# A minibinder interface on a DUF465 domain-containing protein

The target is a DUF465 domain-containing protein from Thermodesulfobacteriales, and the sequence used here may represent a single domain of it. The site is a largely helical surface, rich in charged side chains and dotted with leucines, together with the nearby N-terminus.

Target sequence: MDKELIRQYAEKNPEIRELFERHQSLERELENLLRRVYLTSEEEIRKKQIQKEKLALKDRIYALIKREGG

Starting design, a 92-residue minibinder: SNYLLVETKDGEEIKIDLENLSTKELAKIFKEIAEKGEIKKVDQKGKGDIDAYQEDNYIHISSMEEPPAVFDLKTKEVITDPKAVKEIIENQ

This is the structural model for those sequences.
Amino acid sequence: MDKELIRQYAEKNPEIRELFERHQSLERELENLLRRVYLTSEEEIRKKQIQKEKLALKDRIYALIKREGG
Amino acid sequence: SNYLLVETKDGEEIKIDLENLSTKELAKIFKEIAEKGEIKKVDQKGKGDIDAYQEDNYIHISSMEEPPAVFDLKTKEVITDPKAVKEIIENQ
């Protein structure tokens, strides 16, 4: 599924838009963590939490897009 | 750069470069590794188009542009059926 297609759905569906914006925010946070050469134990825990939440958000976005006209 | 460190139970450490891999290709790599030795731990170092993390007996593999996949560490099976993947995610 193309990111541009997801953006098109987000323009029309507020629920998809909110989930996509959250996913993009988590991507930015992950990128900031990954600029570090060394992560603390707390930062490693946060990294895994971010990866898990991104997966859940993507799964929900896919489900909503499929419902809208897949 | 985006890569995974995979540790086997024999103590071997395998580095997988995630650049230009699909989620299905990565799942197949896990299957090949697991057929030769048991996977103990997976840790992603870096950020890119693919995310992979381990929870319980599953390795979750996702990207925004592809359907997610799961590798089952116990059965050594690749799971790509959307309904099965969703059930695994929701039961975590």

The binder meets this site with strands 3 to 5, neighbouring loops and helix 2. Its strand 3 faces Lys47 and Gln51 of the target, while strands 4 and 5 cover the stretch around the target's Lys52 and Leu55. The loop after strand 5 reaches the target's Met1, Lys3, Ile6, His23, Lys58 and Tyr62.

Every structure and every effect on binding described here is computed rather than measured. Each mutant is compared with the template, meaning the best design up to that point, which at first is the starting design.

## Strand 3

D43H replaces a binder aspartate that forms a salt bridge with the target's Lys47 and lies close to the like charge of its Glu44. The mutant ranks lower, and the template is retained. No reliable binding arrangement emerges for it, so the histidine's contacts are unknown. The ring may fit poorly here, giving up the salt bridge without offering anything in return.

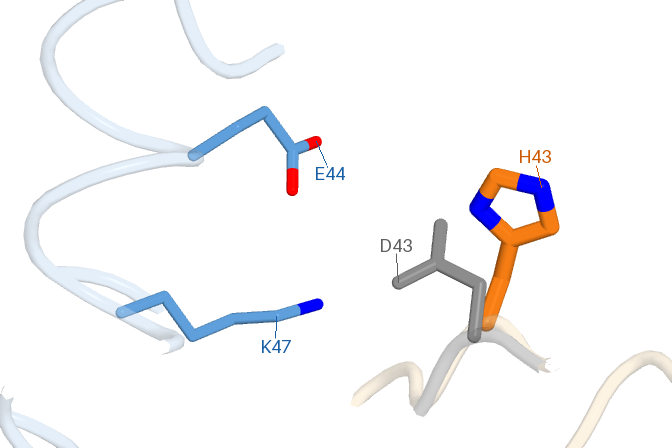
D43H laid onto the template's pose near target Glu44 and Lys47, with the old side chain in gray, the new one in orange and the target's residues in blue. Here and below, any dashes link polar atoms that lie close in one sampled model; the description keeps to bonds found in a majority of the models.

The next binder residue, Gln44, hydrogen bonds to the target's Gln51 and, through its own backbone, to the target's Lys47. Q44R is expected to enhance affinity and becomes the template. The arginine forms a salt bridge with target Glu27 and packs against target Leu34, although it also approaches the positive charge of target Lys54. Its long aliphatic stem and charged tip probably suit a surface where a leucine lies near an acid.

Other contacts shift with it. Binder Asp51 trades a salt bridge with target Lys54 for packing and a hydrogen bond with target Gln51, and binder Glu55 gains a salt bridge with target Lys48. The binder's Lys47 gives up its own salt bridge with Glu27, and its Met64 loses touch with target Ile6.

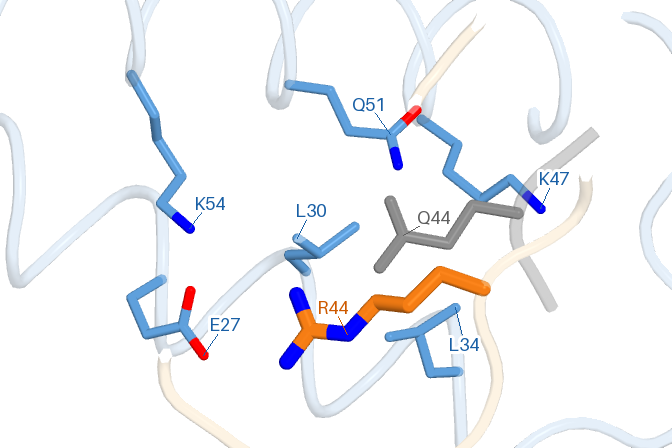
Q44R with the surrounding target residues, including Glu27, Leu34, Gln51 and Lys54.

## Strands 4 and 5 and the adjoining loop

In the loop after strand 5, binder Met64 now rests against the target's Lys3, Phe20, His23 and Lys58. The M64R mutant is a far poorer predicted binder and is set aside. Its placement on the target is too uncertain for contacts to be assigned. A plausible explanation is that the replacement puts a positive charge between two target lysines, in a space that methionine fills with a nonpolar chain.

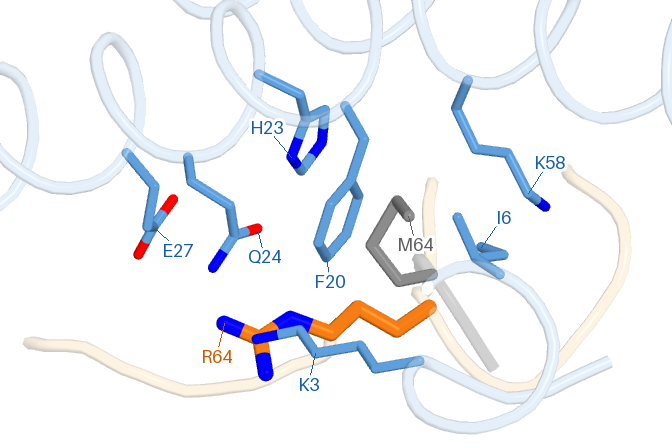
M64R laid onto the template's pose, among target residues including Lys3, Phe20, His23 and Lys58.

H60W enlarges a histidine on binder strand 5 that lies against the target's Leu55. This mutant ranks lower, leaving the template unchanged. Tryptophan still contacts Leu55, but the binder's Tyr53 and Ile89 no longer do, and the salt bridge between binder Lys86 and target Asp59 disappears. The larger ring may crowd its neighbours in this part of the binder, adding bulk without finding a new partner.

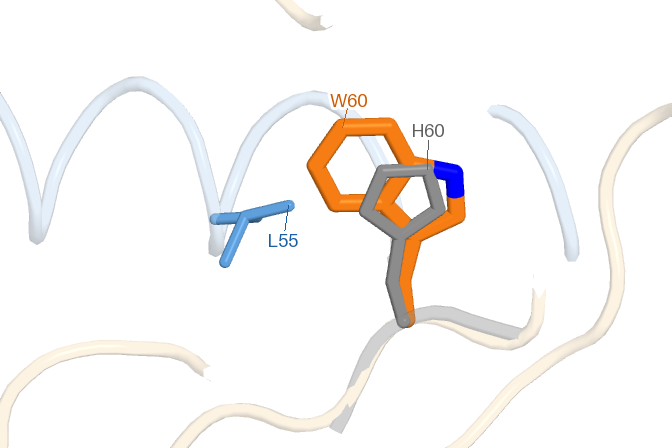
H60W beside Leu55 of the target.

On strand 4, E55D shortens a binder glutamate that forms salt bridges with the target's Lys48 and Lys52. The ranking is essentially unchanged, and the template keeps its glutamate. Aspartate makes no persistent contact with the target, presumably because it is one methylene shorter. That both salt bridges can go at so little cost suggests they contribute little, as is common for ion pairs exposed to water.

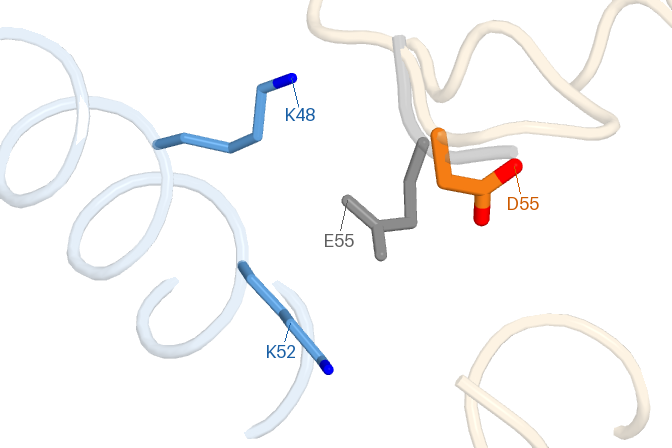
E55D with target Lys48 and Lys52.

M64L returns to the loop methionine that touches the target's Lys3, Phe20, His23 and Lys58. The replacement is expected to enhance affinity greatly, and it joins Q44R in the template. Leucine packs against target Lys3, Ile6 and His23, and its backbone hydrogen bonds to target Tyr62. Nearby, binder Ser62 gains contact with target Leu55, and binder Glu65 settles against target Met1 with a backbone-to-backbone hydrogen bond.

Leucine is nonpolar like methionine but branched and less flexible, so it may seat the loop more firmly by the target's N-terminus. The gain comes even though binder His60 and Ile89 lose contact with target Leu55, and binder Lys86 loses its salt bridge with target Asp59.

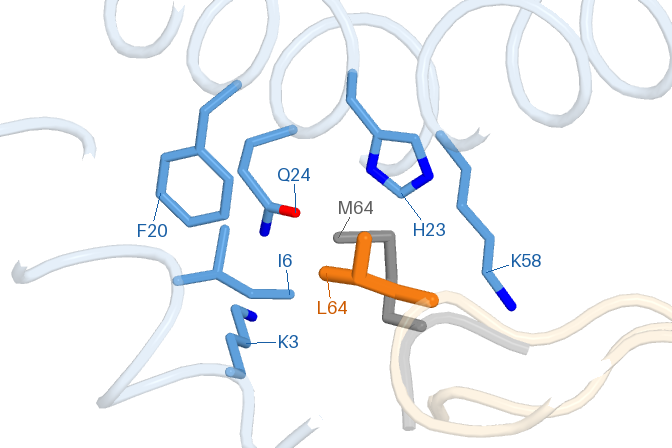
M64L among target residues including Lys3, Ile6, Phe20 and His23.

## The strand contacts and the region around target Lys58

Binder Asp43 on strand 3 still holds its salt bridge with target Lys47 when D43L is introduced. The mutant is a better predicted binder, so the template now carries Q44R/M64L/D43L. Leucine itself only grazes the target's Leu34 and Lys47, and the clearer changes occur elsewhere. Binder Lys45 gains hydrogen bonds to the backbone of target Leu34 and Arg36, and binder Leu64 adds contact with target Lys58. Packing is lost between binder Tyr53 and target Leu55, and between binder Glu55 and target Lys52.

The salt bridge at position 43 thus appears dispensable. Removing the acid is unlikely to be the whole explanation, because histidine also removes it and ranks lower, albeit on an earlier template. An aliphatic side chain may let the strand settle in a way that brings Lys45 to the target's backbone.

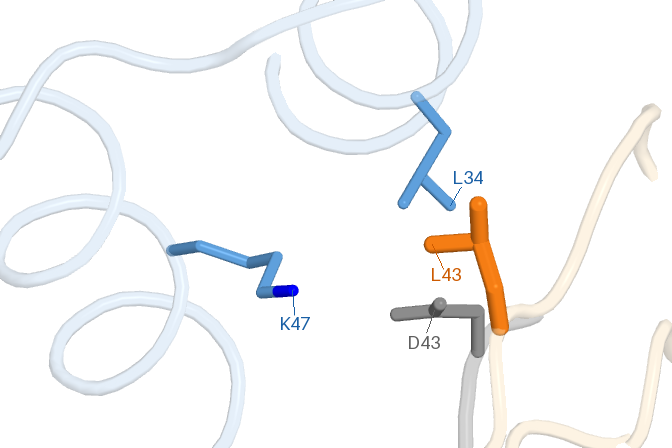
D43L near target Leu34 and Lys47.

H60F alters the strand 5 histidine, which has no lasting contact with the target in this template. It ranks far lower and is not kept. Phenylalanine makes no lasting contact either, so the interface contacts do not explain the result. Taken with H60W, it suggests that the size or polarity of histidine matters to the binder's local structure.

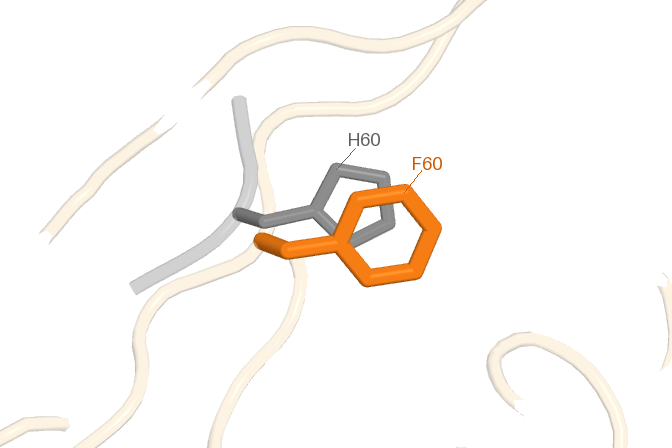
H60F, with no target residue close enough to be drawn.

Binder Glu66, in the loop after strand 5, hydrogen bonds through its backbone to the target's Lys58. With E66D, predicted affinity falls sharply, and the template stays as it is. Aspartate preserves both the hydrogen bond and the negative charge, leaving no contact change that accounts for the loss. The two acids have different backbone preferences, and the shorter one might suit the loop's shape less well.

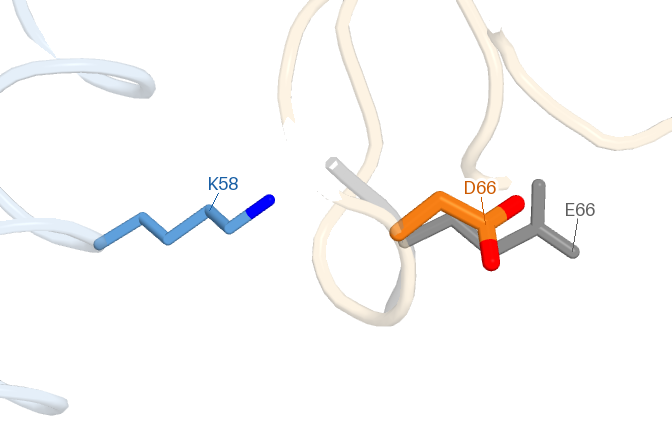
E66D next to Lys58 of the target.

R44K exchanges one basic residue for another on strand 3, where the binder's arginine pairs with target Glu27 and lies against target Leu34. The result is a much poorer predicted binder, and arginine is retained. The mutant cannot be placed on the target with confidence. Positive charge alone seems insufficient, perhaps because lysine lacks the reach and the broad, multiply hydrogen-bonding guanidinium group of arginine.

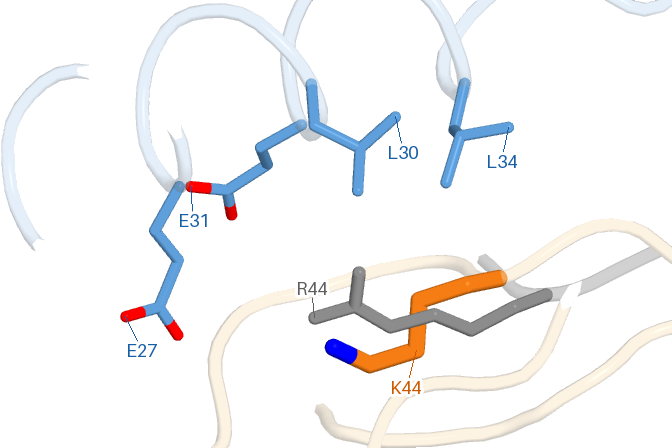
R44K with target Glu27, Leu30, Glu31 and Leu34.

## The loop at the target's N-terminus and the patch around Glu27

Binder Leu64 contacts the target's Lys3, Ile6, His23 and Lys58, and its backbone hydrogen bonds to target Tyr62. L64Q ranks far below the template and is discarded. No well-defined complex is predicted. Glutamine is of broadly similar size, so the likely difficulty is its polar amide, which would have to shed water to sit against Ile6 and the aliphatic stems of the lysines.

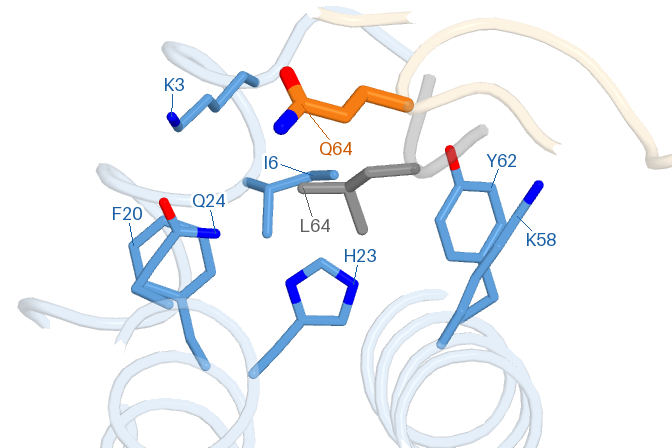
L64Q laid onto the template's pose, among target residues including Lys3, Ile6, His23, Lys58 and Tyr62.

R44S cuts back the strand 3 arginine that spans the target's Glu27 and Leu34. A large reduction in affinity is expected, and the template is unaltered. The binding geometry is again uncertain. Serine is uncharged and probably too short to reach either partner. Together with the glutamine and lysine results, this points to a need for both the length and the head group of arginine.

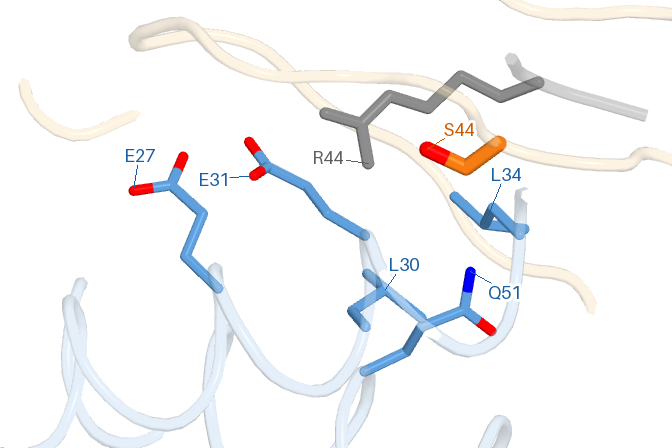
R44S with target residues including Glu27, Leu30, Glu31 and Leu34.

E65D shortens the binder loop residue that lies along the target's Met1, Asp2 and Lys3. This glutamate makes a backbone-to-backbone hydrogen bond with Met1 and another hydrogen bond to the backbone of Lys3, while sitting near the like charge of Asp2. The mutant ranks much lower and is not adopted. It has no dependable pose from which to read contacts. Since the charge is conserved, the loss may come from a carboxylate that falls short of the Lys3 backbone and a chain that offers less packing surface.

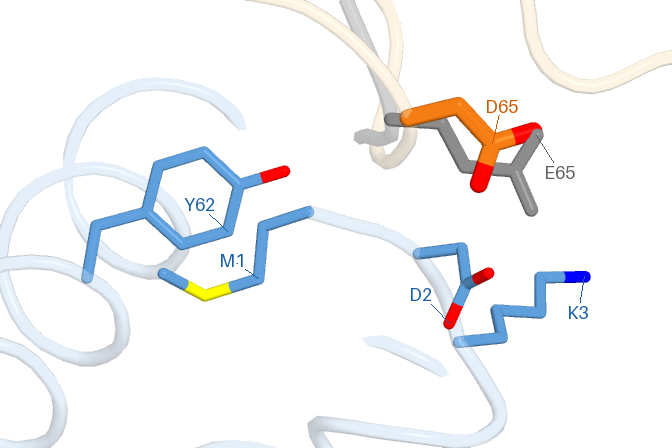
E65D with target Met1, Asp2, Lys3 and Tyr62.

E65A removes the charge and most of the side chain from the same glutamate, with its contacts to the target's first three residues. This mutant is also a far poorer predicted binder, so Glu65 remains. Its position on the target is unresolved. Alanine would relieve any repulsion from Asp2 and could in principle keep the main-chain hydrogen bond to Met1. The outcome therefore suggests that the side chain's packing and hydrogen bonding outweigh the cost of the nearby like charge.

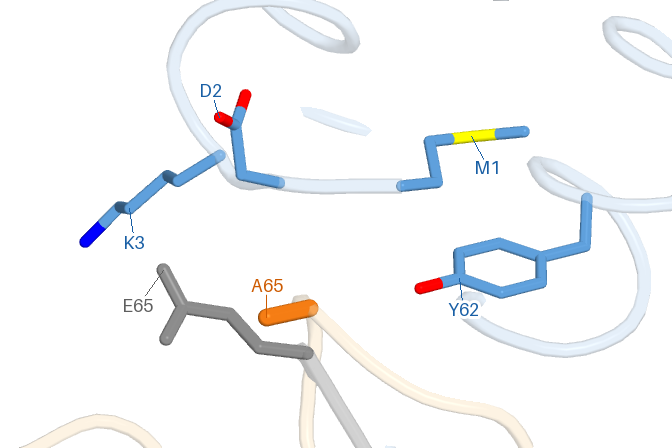
E65A with target Met1, Asp2, Lys3 and Tyr62.

L64Y puts an aromatic ring in place of the binder leucine that sits among the target's Lys3, Ile6, His23 and Lys58. It is expected to reduce affinity markedly, and the template keeps leucine. The prediction does not settle on a credible complex. Tyrosine may be too bulky and rigid for this space, and its hydroxyl adds polarity at a position where only leucine and methionine fare well among the residues tried.

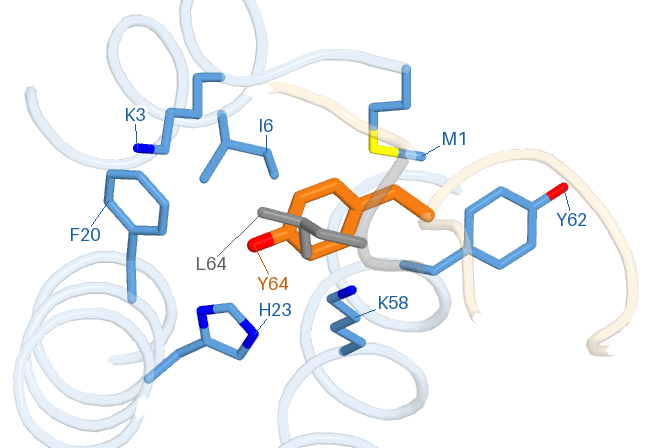
L64Y laid onto the template's pose, among target residues including Lys3, Ile6, Phe20, His23 and Lys58.

## Helix 2

E90S replaces a glutamate on binder helix 2 that has no stable contact with the target. The mutant ranks about level with the template, which is retained. Serine likewise stays clear of the target, consistent with a position that plays little part in the interface.

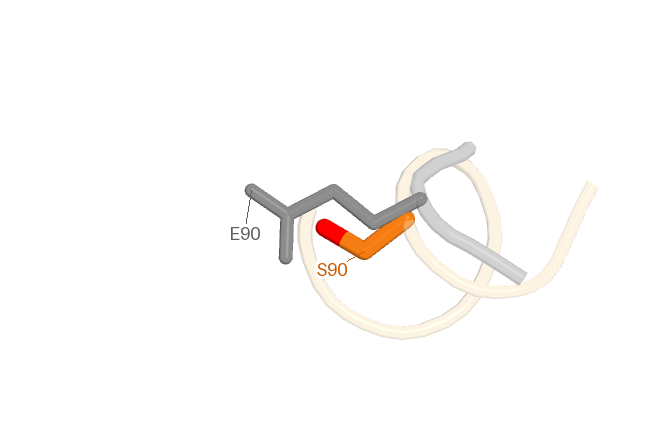
E90S, with no target residue near enough to be drawn.

## The resulting complex

The best design overall is D43L/Q44R/M64L. It ranks far higher than the starting design, and its interface is predicted with confidence.

Final sequence: SNYLLVETKDGEEIKIDLENLSTKELAKIFKEIAEKGEIKKVLRKGKGDIDAYQEDNYIHISSLEEPPAVFDLKTKEVITDPKAVKEIIENQ

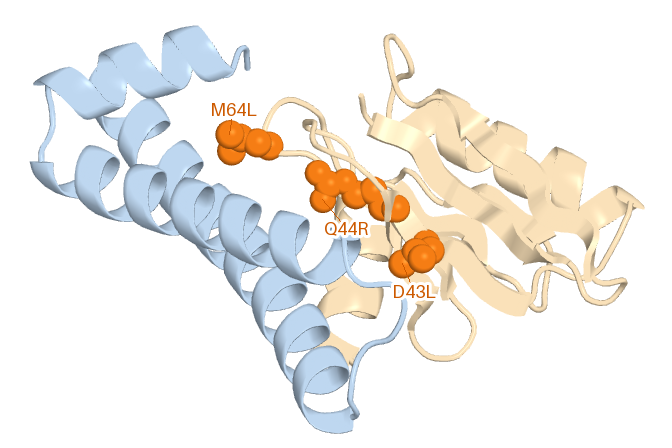
The whole final complex, with the target in pale blue, the binder in pale orange and the side chains that differ from the starting design as orange spheres.

## What the predictions favor on this target

The predictions favor a binder anchored in two regions. On strand 3, position 44 does best as arginine, pairing with target Glu27 while packing on target Leu34. Leucine is preferred over aspartate or histidine at binder position 43, and binder Lys45 hydrogen bonds to the backbone of target Leu34 and Arg36.

In the loop after strand 5, position 64 calls for a medium-sized aliphatic side chain, with leucine best, against target Lys3, Ile6, His23 and Lys58. Position 65 favors a full-length glutamate along the target's N-terminus. Glutamate is also preferred to aspartate at position 66, whose backbone joins that of binder Ser63 in hydrogen bonding to target Lys58. Between the two regions, binder Asp51 and Tyr53 contact target Gln51, and binder Ile89 rests on target Leu55.

The replacements to avoid are lysine or serine at binder position 44, charged, polar or bulky aromatic side chains at 64, shorter side chains at 65 and 66, and larger aromatics in place of His60. Positions 55 and 90 each tolerate the one replacement tried. Elsewhere, keeping the charge is no safeguard: R44K, E65D and E66D all do so, and all are expected to reduce affinity greatly.